The target is an acyl-CoA dehydrogenase family protein from Pseudomonas aeruginosa: MDFNLDDSQKKLARQIAETCRERLPERPTAHFSPEQWAVCGEAGLLGLSIPRDYGGQGLGALSTAVAMHAFGHSCADMGLVFAAAAHQFACAMPIVEFASESLRRDLLPKMASGCCR

The starting design is an 86-residue minibinder: GVFIEIEVDDDGMEFEVEVGDFYSSISWYSDGEVEVEVSGDDEEFVKNLRKLMELFAEEFQERVNREFSKEEIKEMFKDYAEEFNQ

Predicted starting complex, target first:
């Protein structure tokens, strides 16, 4: 992780830590919860790099990585962390880059909000 | 088109995506290991995304192995599999 974060990246990391403290479990759990997934969607964690036109945050790759790093350090539920990261890196980013406009329009808003799947 | 597959069982969980000629997967296994695969014709995107996913995987593995025994990880996947497959 780059130690020379700019002010916007630091603010993003703080916001994620606050969300984890306020709305997610403080202890590791073995349960994947639709309610926790919805919290992630509401916090913008599921649409970090998804363009704003599709309901995402429109972040670049570095800011997206900073956000996921902050989430991984702040969230006690390792299953939720893995699912969110896989969602963002393995699914959403490739769809943004390579899917047709009709597929992006159909999928990305749902992925950003956490309503898809 | 687009192909998305999510598998969760006692041995691990895997997220897999195929978009055109692009392919990626990330898997977390019950022994605590995380594996990453990325391929496709867009060499720069593949390289950058693979690096991001590998950095995540390394940090994730280190934290999980530090915080949980292998027995605890296996119990976690047992619970995940039950919940996901209900």
């Amino acid at each position: 992780m780059d130690f020379n974060l700019d002010d916007s990246q630091k603010k993003l990391a703080r916001q994620i830590a606050e969300t984890c403290r306020e709305r997610l479990p403080e202890r590791p759990t073995a349960h994947f919860s639709p309610e926790q997934w919805a919290v992630c969607g509401e916090a913008g964690l599921l649409g970090l790099s998804i363009p704003r036109d599709y309901g995402g945050q429109g972040l670049g790759a570095l800011s997206t990585a900073v956000a996921m790093h902050a989430f991984g350090h702040s969230c006690a539920d390792m299953g939720l962390v893995f699912a969110a990261a896989a969602h963002q890196f393995a699914c959403a980013m490739p769809i943004v880059e390579f899917a047709s406009e009709s597929l992006r329009r159909d999928l990305l808003p749902k992925m950003a909000s956490g309503c898809c799947r | 088109g687009v192909f998305i597959e999510i598998e969760v069982d006692d041995d691990g969980m895997e997220f897999e995506v195929e978009v055109g000629d692009f392919y990626s997967s990330i898997s977390w296994y019950s022994d605590g290991e995380v594996e990453v695969e990325v391929s496709g014709d867009d060499e720069e995107f593949v390289k950058n995304l693979r690096k991001l996913m590998e950095l995540f995987a390394e940090e994730f593995q280190e934290r999980v192995n530090r915080e949980f025994s292998k027995e605890e990880i296996k119990e976690m996947f047992k619970d995940y599999a039950e919940e996901f497959n209900q």

The site is a largely hydrophobic helical stretch of the target from Met78 to Phe98, flanked by a loop around Ala30. The binder covers the stretch with its sheet and first helix, while its second helix meets the loop. All structures and outcomes here come from comparing computed predictions, not from measurement.

Round 1 combines Val19Trp, Trp28Asn and Val64Tyr. The original residues touch target Pro94, Phe98 and Ala99; Met78 and Phe82; and Met78, respectively. With these mutations, the binder is predicted to bind far worse. No reliable pose emerges, so crowding and lost aromatic packing are only possible explanations.

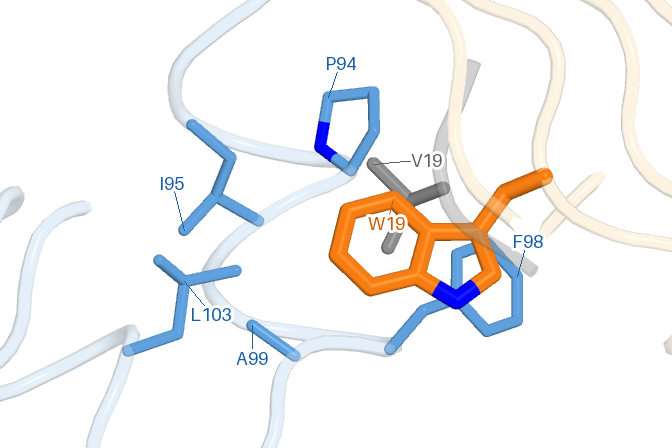
Val19Trp near target Pro94, Phe98 and Ala99, with the old side chain gray, the new one orange and target residues blue. Dashes in these pictures mark polar contacts in a single prediction; only those that persist from model to model count as bonds in the text.

Round 2 tries Glu59Tyr, Phe60Tyr and Phe68Glu. Binder Glu59 hydrogen-bonds to target His69, Phe60 lies against target Met78, Val81 and Phe82, and Phe68 meets target Pro28. The modelled interface is far less stable. The binder cannot be placed with confidence, perhaps because polar groups now face a greasy surface.

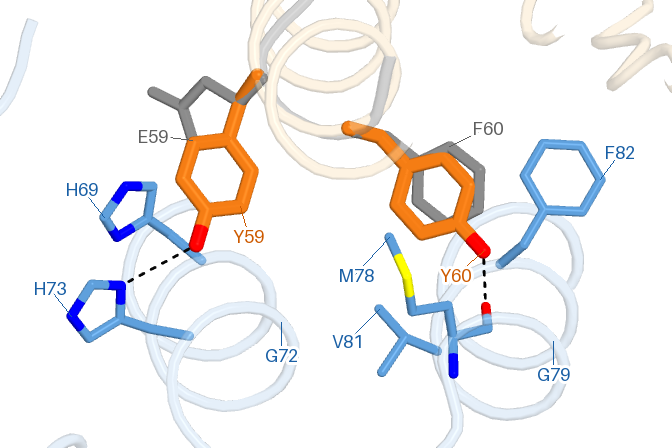
Phe60Tyr and Glu59Tyr near target His69, Met78 and Phe82.

Round 3 makes Val36Ile, which starts without steady contact, Met53Leu, beside target Phe89 and Ala90, and Phe68Tyr, on target Pro28. The result is essentially no shift in predicted binding. Binder Leu53 keeps target Phe89 and Tyr68 keeps target Pro28, suggesting that similar side chains suffice.

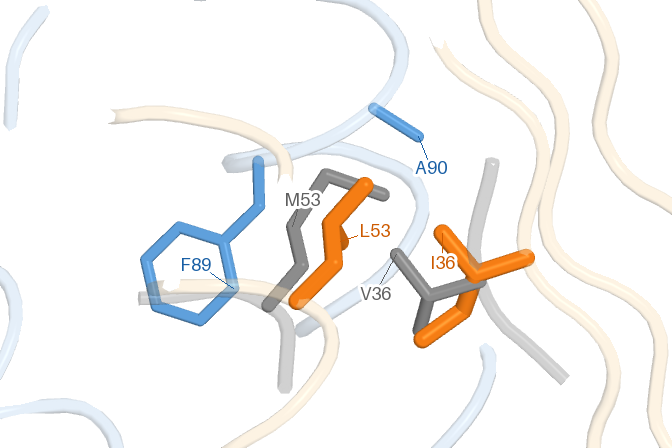
Met53Leu and Val36Ile, with target Phe89 and Ala90.

Round 4 brings Glu14Val, Phe45Tyr and Leu49Asn. Binder Glu14 has no steady partner, while Phe45 and Leu49 together cover target Phe89, Met93, Pro94, Glu97 and Phe98. Computed affinity holds about steady. Binder Tyr45 and Asn49 hydrogen-bond to the target backbone at Met93 and Phe89, respectively, possibly offsetting lost packing.

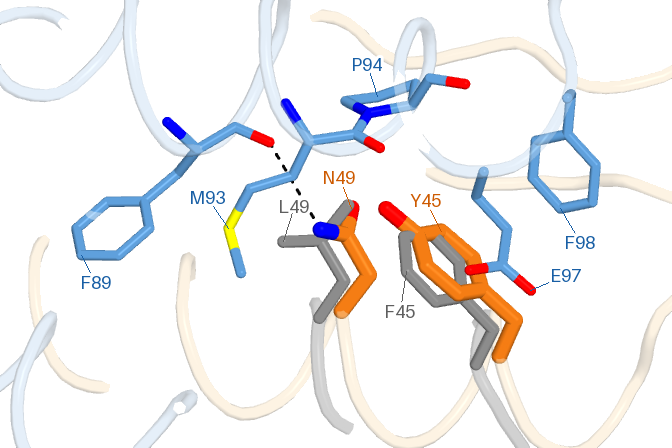
Phe45Tyr and Leu49Asn near target Phe89, Met93 and Phe98.

Round 5 applies Asp79Ser to a second-helix residue that grazes target Ala30. Predicted binding is about level. The serine touches that alanine and hydrogen-bonds to its backbone, apparently to little benefit.

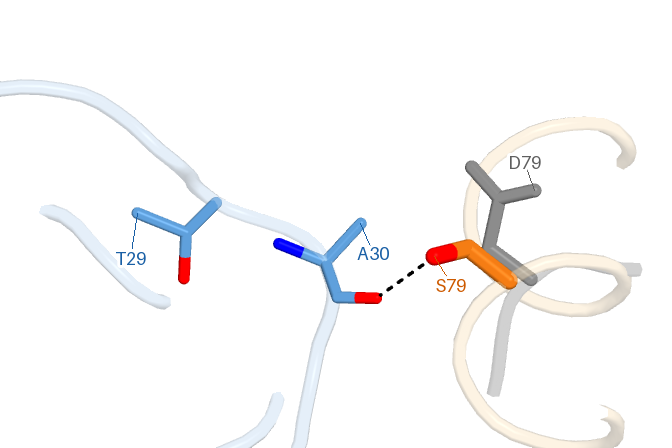
Asp79Ser near target Thr29 and Ala30.

Round 6 models Asp42Lys, in a loop where the aspartate touches target Phe98 and sits near the like-charged target Glu97. It is predicted to impair binding severely. Reversing the charge looks attractive on paper, but no dependable pose results, and the contacts do not explain why.

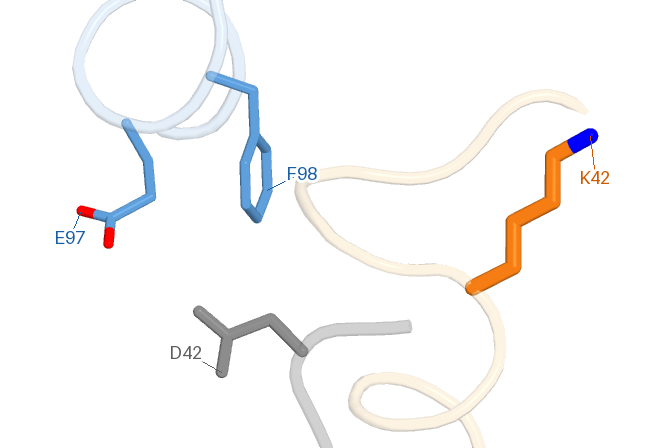
Asp42Lys laid onto the earlier pose, near target Glu97 and Phe98.

Round 7 tests Met76Leu, where methionine rests on target Ala30. With leucine in place, the binder is expected to bind about the same. Leucine only brushes target Ala30 and Gly79, though rearranged contacts at binder Tyr80 may compensate.

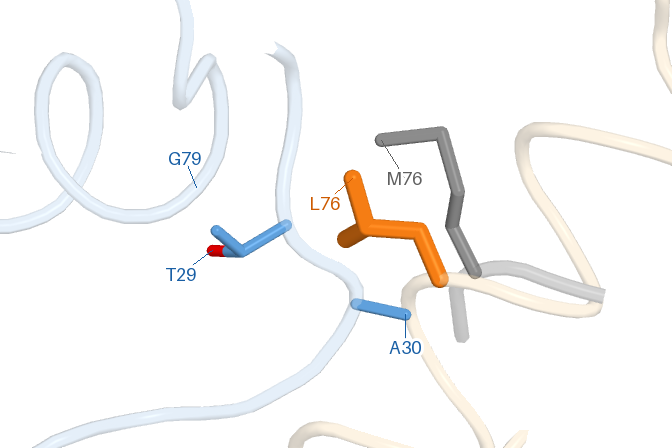
Met76Leu near target Ala30 and Gly79.

Round 8 makes Phe15Ala in the second strand, where the ring covers target Phe82, Ala83 and Ala86. The modelled interface is about as stable as before. Alanine scarcely reaches target Ala86, so the ring seems dispensable in this setting.

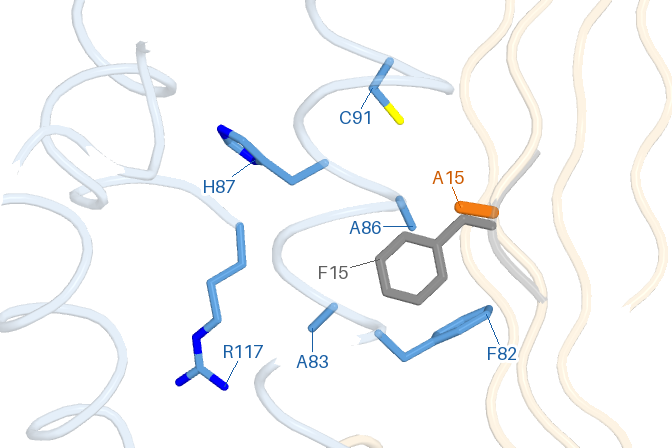
Phe15Ala near target Phe82, Ala83 and Ala86.

Round 9 combines Gly1Ala, Tyr80Arg and Glu83Asp. Binder Gly1 grazes target Leu103, Tyr80 touches target Ala30 and bonds to the Gly79 backbone, and Glu83 touches target His31 and bonds to the Phe32 backbone. What follows is a decline in predicted binding. Binder Arg80 only skims target His31 and the other two lack steady contact, so the second helix probably loses its grip.

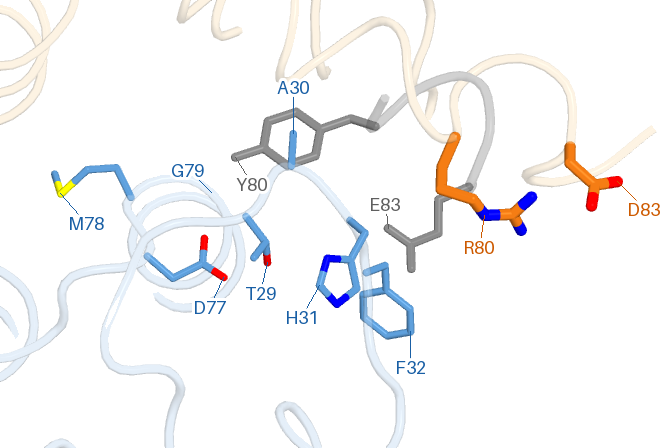
Tyr80Arg and Glu83Asp near target Ala30, His31, Phe32 and Gly79.

Round 10 tries Phe22Leu in the third strand, against target Pro94 and Phe98. Modelled affinity stays about where it was. Leucine keeps both partners, suggesting that a ring is unnecessary here. The starting design remains the best design so far.

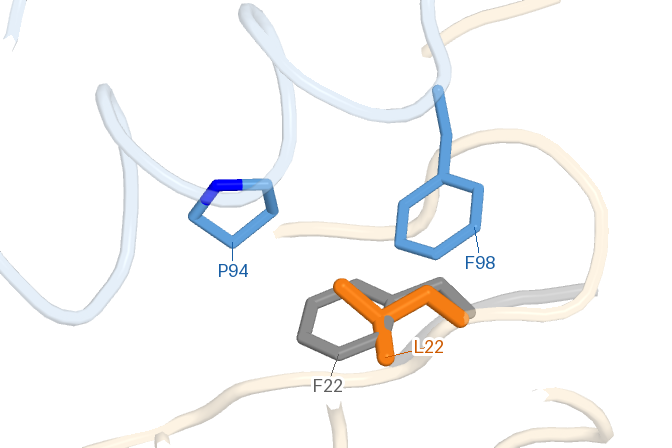
Phe22Leu near target Pro94 and Phe98.

Round 11 introduces Phe15Tyr, Phe68Tyr and Glu83Tyr. The old residues meet target Phe82, Ala83 and Ala86; Pro28; and His31 and Phe32, respectively. Predicted binding is higher, and all three are carried forward.

Binder Tyr15 keeps the same partners, while Tyr68 adds packing against target Met78 and hydrogen bonds to the target backbone at Ala76 and Met78. Binder Tyr83 lies on target Phe32 and Pro34, and binder Tyr80 and Phe84 also reach that phenylalanine. This aromatic cluster may help, though no mutation is tested alone.

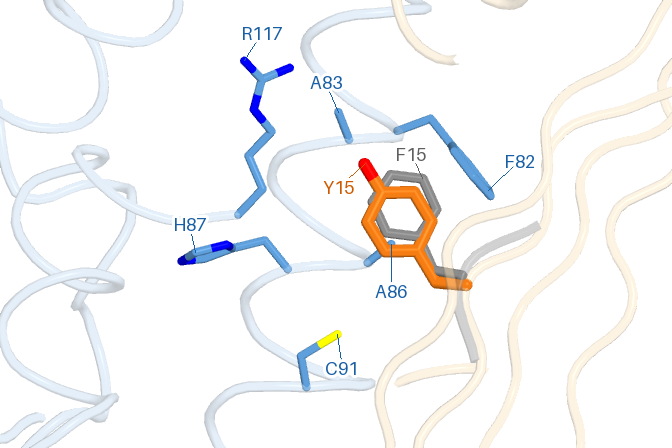
Phe15Tyr near target Phe82, Ala83 and Ala86.

Round 12 models Ile6Gln, at a first-strand position with no steady target contact. It is predicted to enhance binding and joins the best design so far. Glutamine just reaches target Arg117, and binder Tyr15 picks up target Cys91, but these small changes hardly explain the gain.

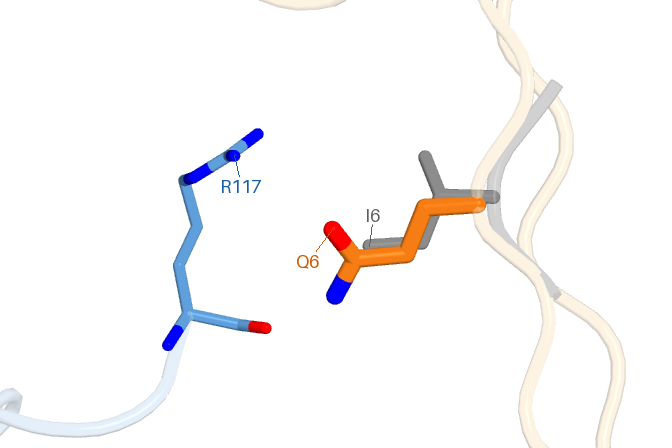
Ile6Gln near target Arg117.

Round 13 combines Tyr15Ala, Phe45Leu and Phe56Lys. Binder Tyr15 covers target Phe82, Ala83, Ala86 and Cys91, and Phe45 covers target Met93, Pro94, Glu97 and Phe98. Binder Phe56 sits among target Met68, Val81, Phe82, Ala85 and Phe89. So altered, the binder is expected to bind far worse. No trustworthy pose appears. Burying lysine's charge is a plausible cause, although the other mutations may contribute.

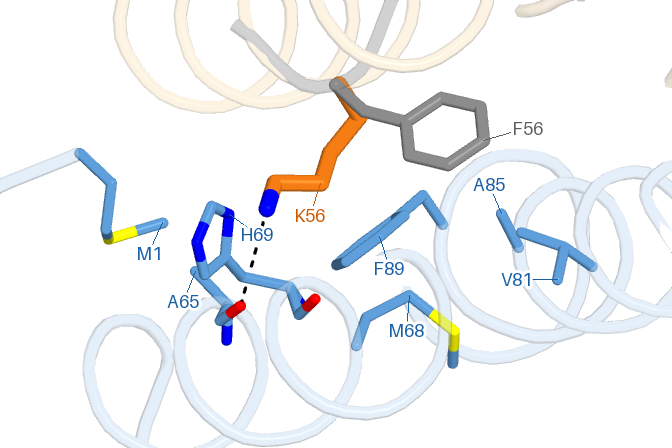
Phe56Lys near target Met68, Val81, Ala85 and Phe89.

Round 14 makes Val17Ser in the second strand, where valine touches target Cys91. The computed interface is more stable, and the mutation is kept. Serine retains that contact and hydrogen-bonds to the backbone of target Ala90, probably satisfying a polar group as valine cannot.

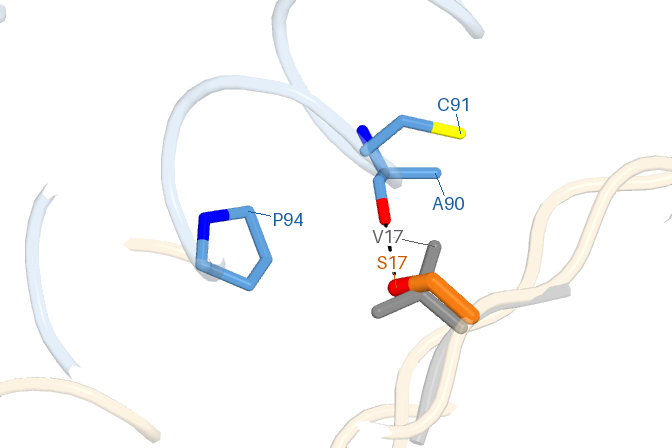
Val17Ser near target Ala90, Cys91 and Pro94.

Round 15 tests Phe45Tyr alone, where the ring now meets target Met93, Glu97 and Phe98. It brings no real shift in predicted binding. Tyrosine keeps the latter two partners, so its hydroxyl seems merely tolerated, and the mutation is not adopted.

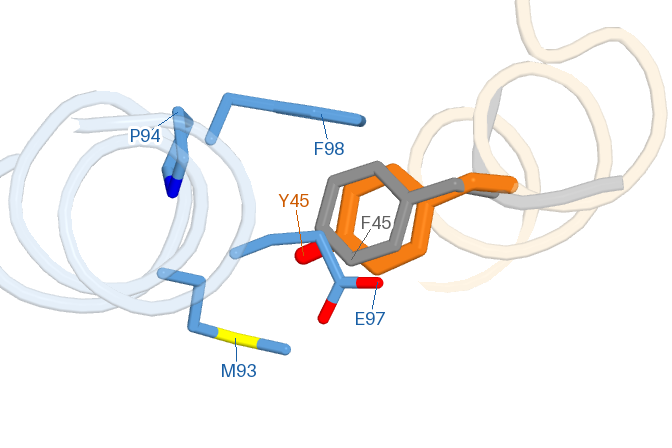
Phe45Tyr near target Met93, Glu97 and Phe98.

Round 16 tries Asp42Asn, Phe56Trp and Tyr80Leu. Binder Asp42 adjoins target Glu97 and Phe98, and Phe56 fills the patch around target Ala85. Binder Tyr80 touches target Ala30 and Phe32 and hydrogen-bonds to target Asp77 and the Gly79 backbone. Modelled affinity falls. Asparagine and tryptophan keep the old packing partners, but leucine loses target Ala30 and both hydrogen bonds. That loss, or tryptophan's bulk, may be responsible.

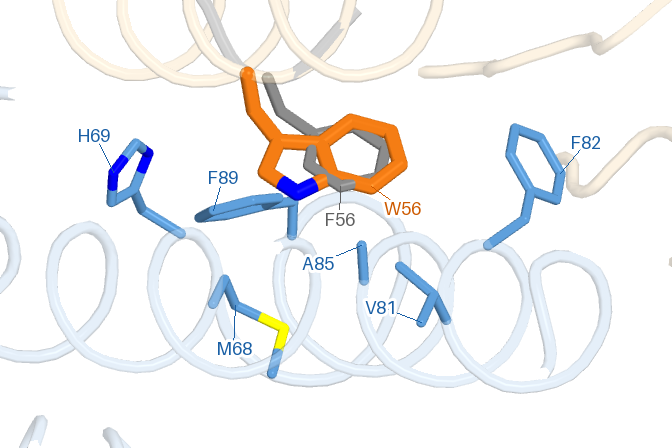
Phe56Trp near target Met68, Phe82, Ala85 and Phe89.

Round 17 alters the first helix with Phe45Tyr, Leu52Val and Phe60Val. The old residues touch target Met93, Glu97 and Phe98; Phe89 and Met93; and Met78, Val81 and Phe82, respectively. Predicted binding is far lower. Binder Val52 keeps only target Phe89, and Val60 only target Met78. Since Phe45Tyr alone is neutral, gaps left by the valines are the likely cause.

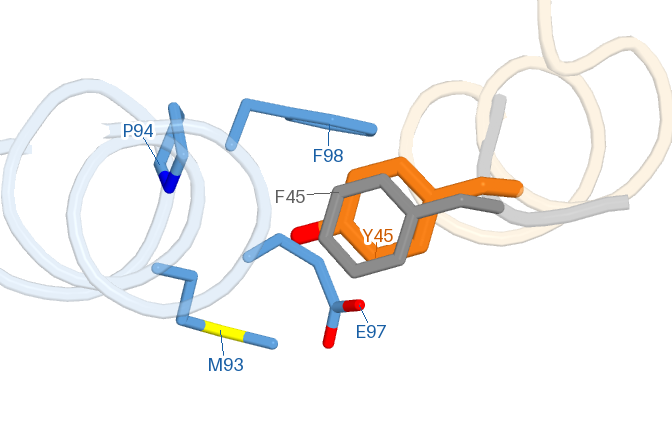
Phe45Tyr with target Met93, Pro94, Glu97 and Phe98.

Round 18 models Ser27Ile, Phe56His and Tyr80Phe. Binder Ser27 grazes target Phe82, Phe56 occupies its hydrophobic patch, and Tyr80 bonds to target Asp77 and Gly79. The set is predicted to impair binding greatly. Isoleucine still makes little contact, histidine keeps only target Ala85 and Phe89, and phenylalanine lacks tyrosine's hydrogen bonds. Both losses could matter.

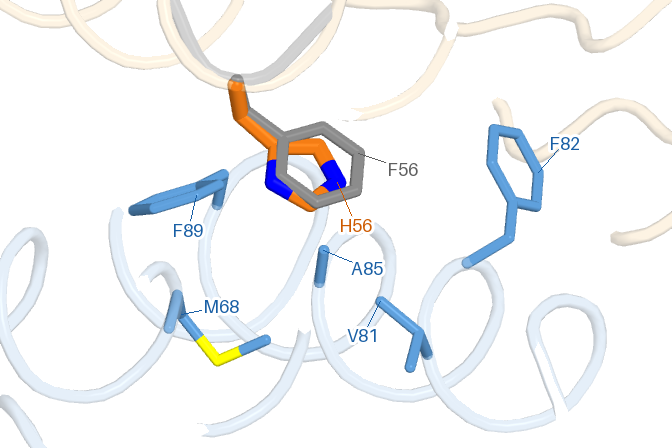
Phe56His near target Met68, Val81, Ala85 and Phe89.

Round 19 combines Tyr15His, Leu52Phe and Met53Ile. The old residues meet target Phe82, Ala83 and Ala86; Phe89 and Met93; and Phe89 and Ala90, respectively. With these in place, the binder is predicted to bind far worse. Binder Phe52 contacts target Ala61 and Ala65 instead, perhaps because it cannot fit leucine's space. Histidine loses target Ala83, and isoleucine loses target Ala90.

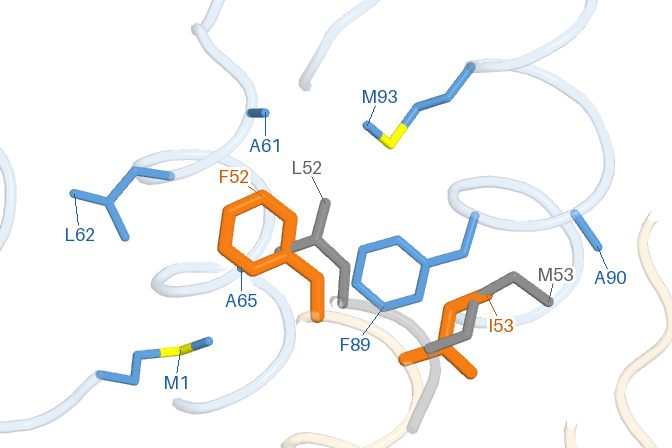
Leu52Phe and Met53Ile near target Ala61, Ala65, Phe89 and Met93.

The best design overall carries Ile6Gln, Phe15Tyr, Val17Ser, Phe68Tyr and Glu83Tyr. Its interface is modelled with confidence, and it is predicted to bind far better than the start.

Final sequence: GVFIEQEVDDDGMEYESEVGDFYSSISWYSDGEVEVEVSGDDEEFVKNLRKLMELFAEEFQERVNREYSKEEIKEMFKDYAEYFNQ

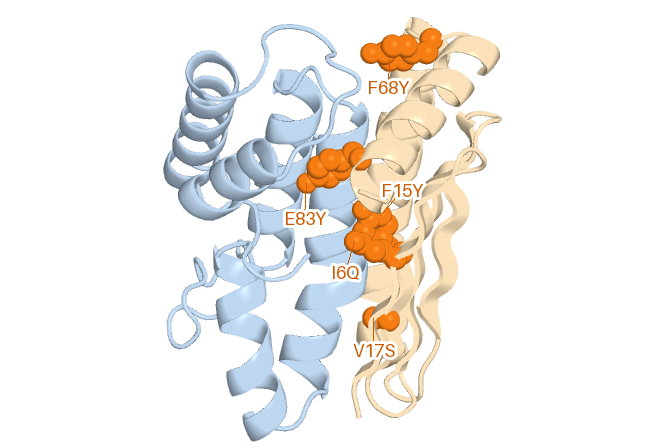
The final complex, with the target pale blue, the binder pale orange and side chains that differ from the start as orange spheres.

Against this target, the predictions favor a closely fitted hydrophobic face on the binder's first helix, with Leu52, Phe56 and Phe60 covering the target from Met78 to Met93. Around that core, they favor side chains that can hydrogen-bond: a small serine at binder position 17 for the backbone of target Ala90, and tyrosine at 80 for target Asp77 and Gly79. Tyrosines at binder positions 15, 68 and 83 are favored as a group, the last joining an aromatic cluster on target Phe32. Glutamine at binder position 6 is favored too, for unclear reasons.

Alanine at binder position 15, leucine at 22 or 76, tyrosine at 45 and serine at 79 are each tolerated where tried alone. The predictions disfavor lysine at 42, despite the nearby negative charge. They also disfavor combinations that resize the core residues, make them polar or replace binder Tyr80, although the individual costs within those combinations remain unresolved.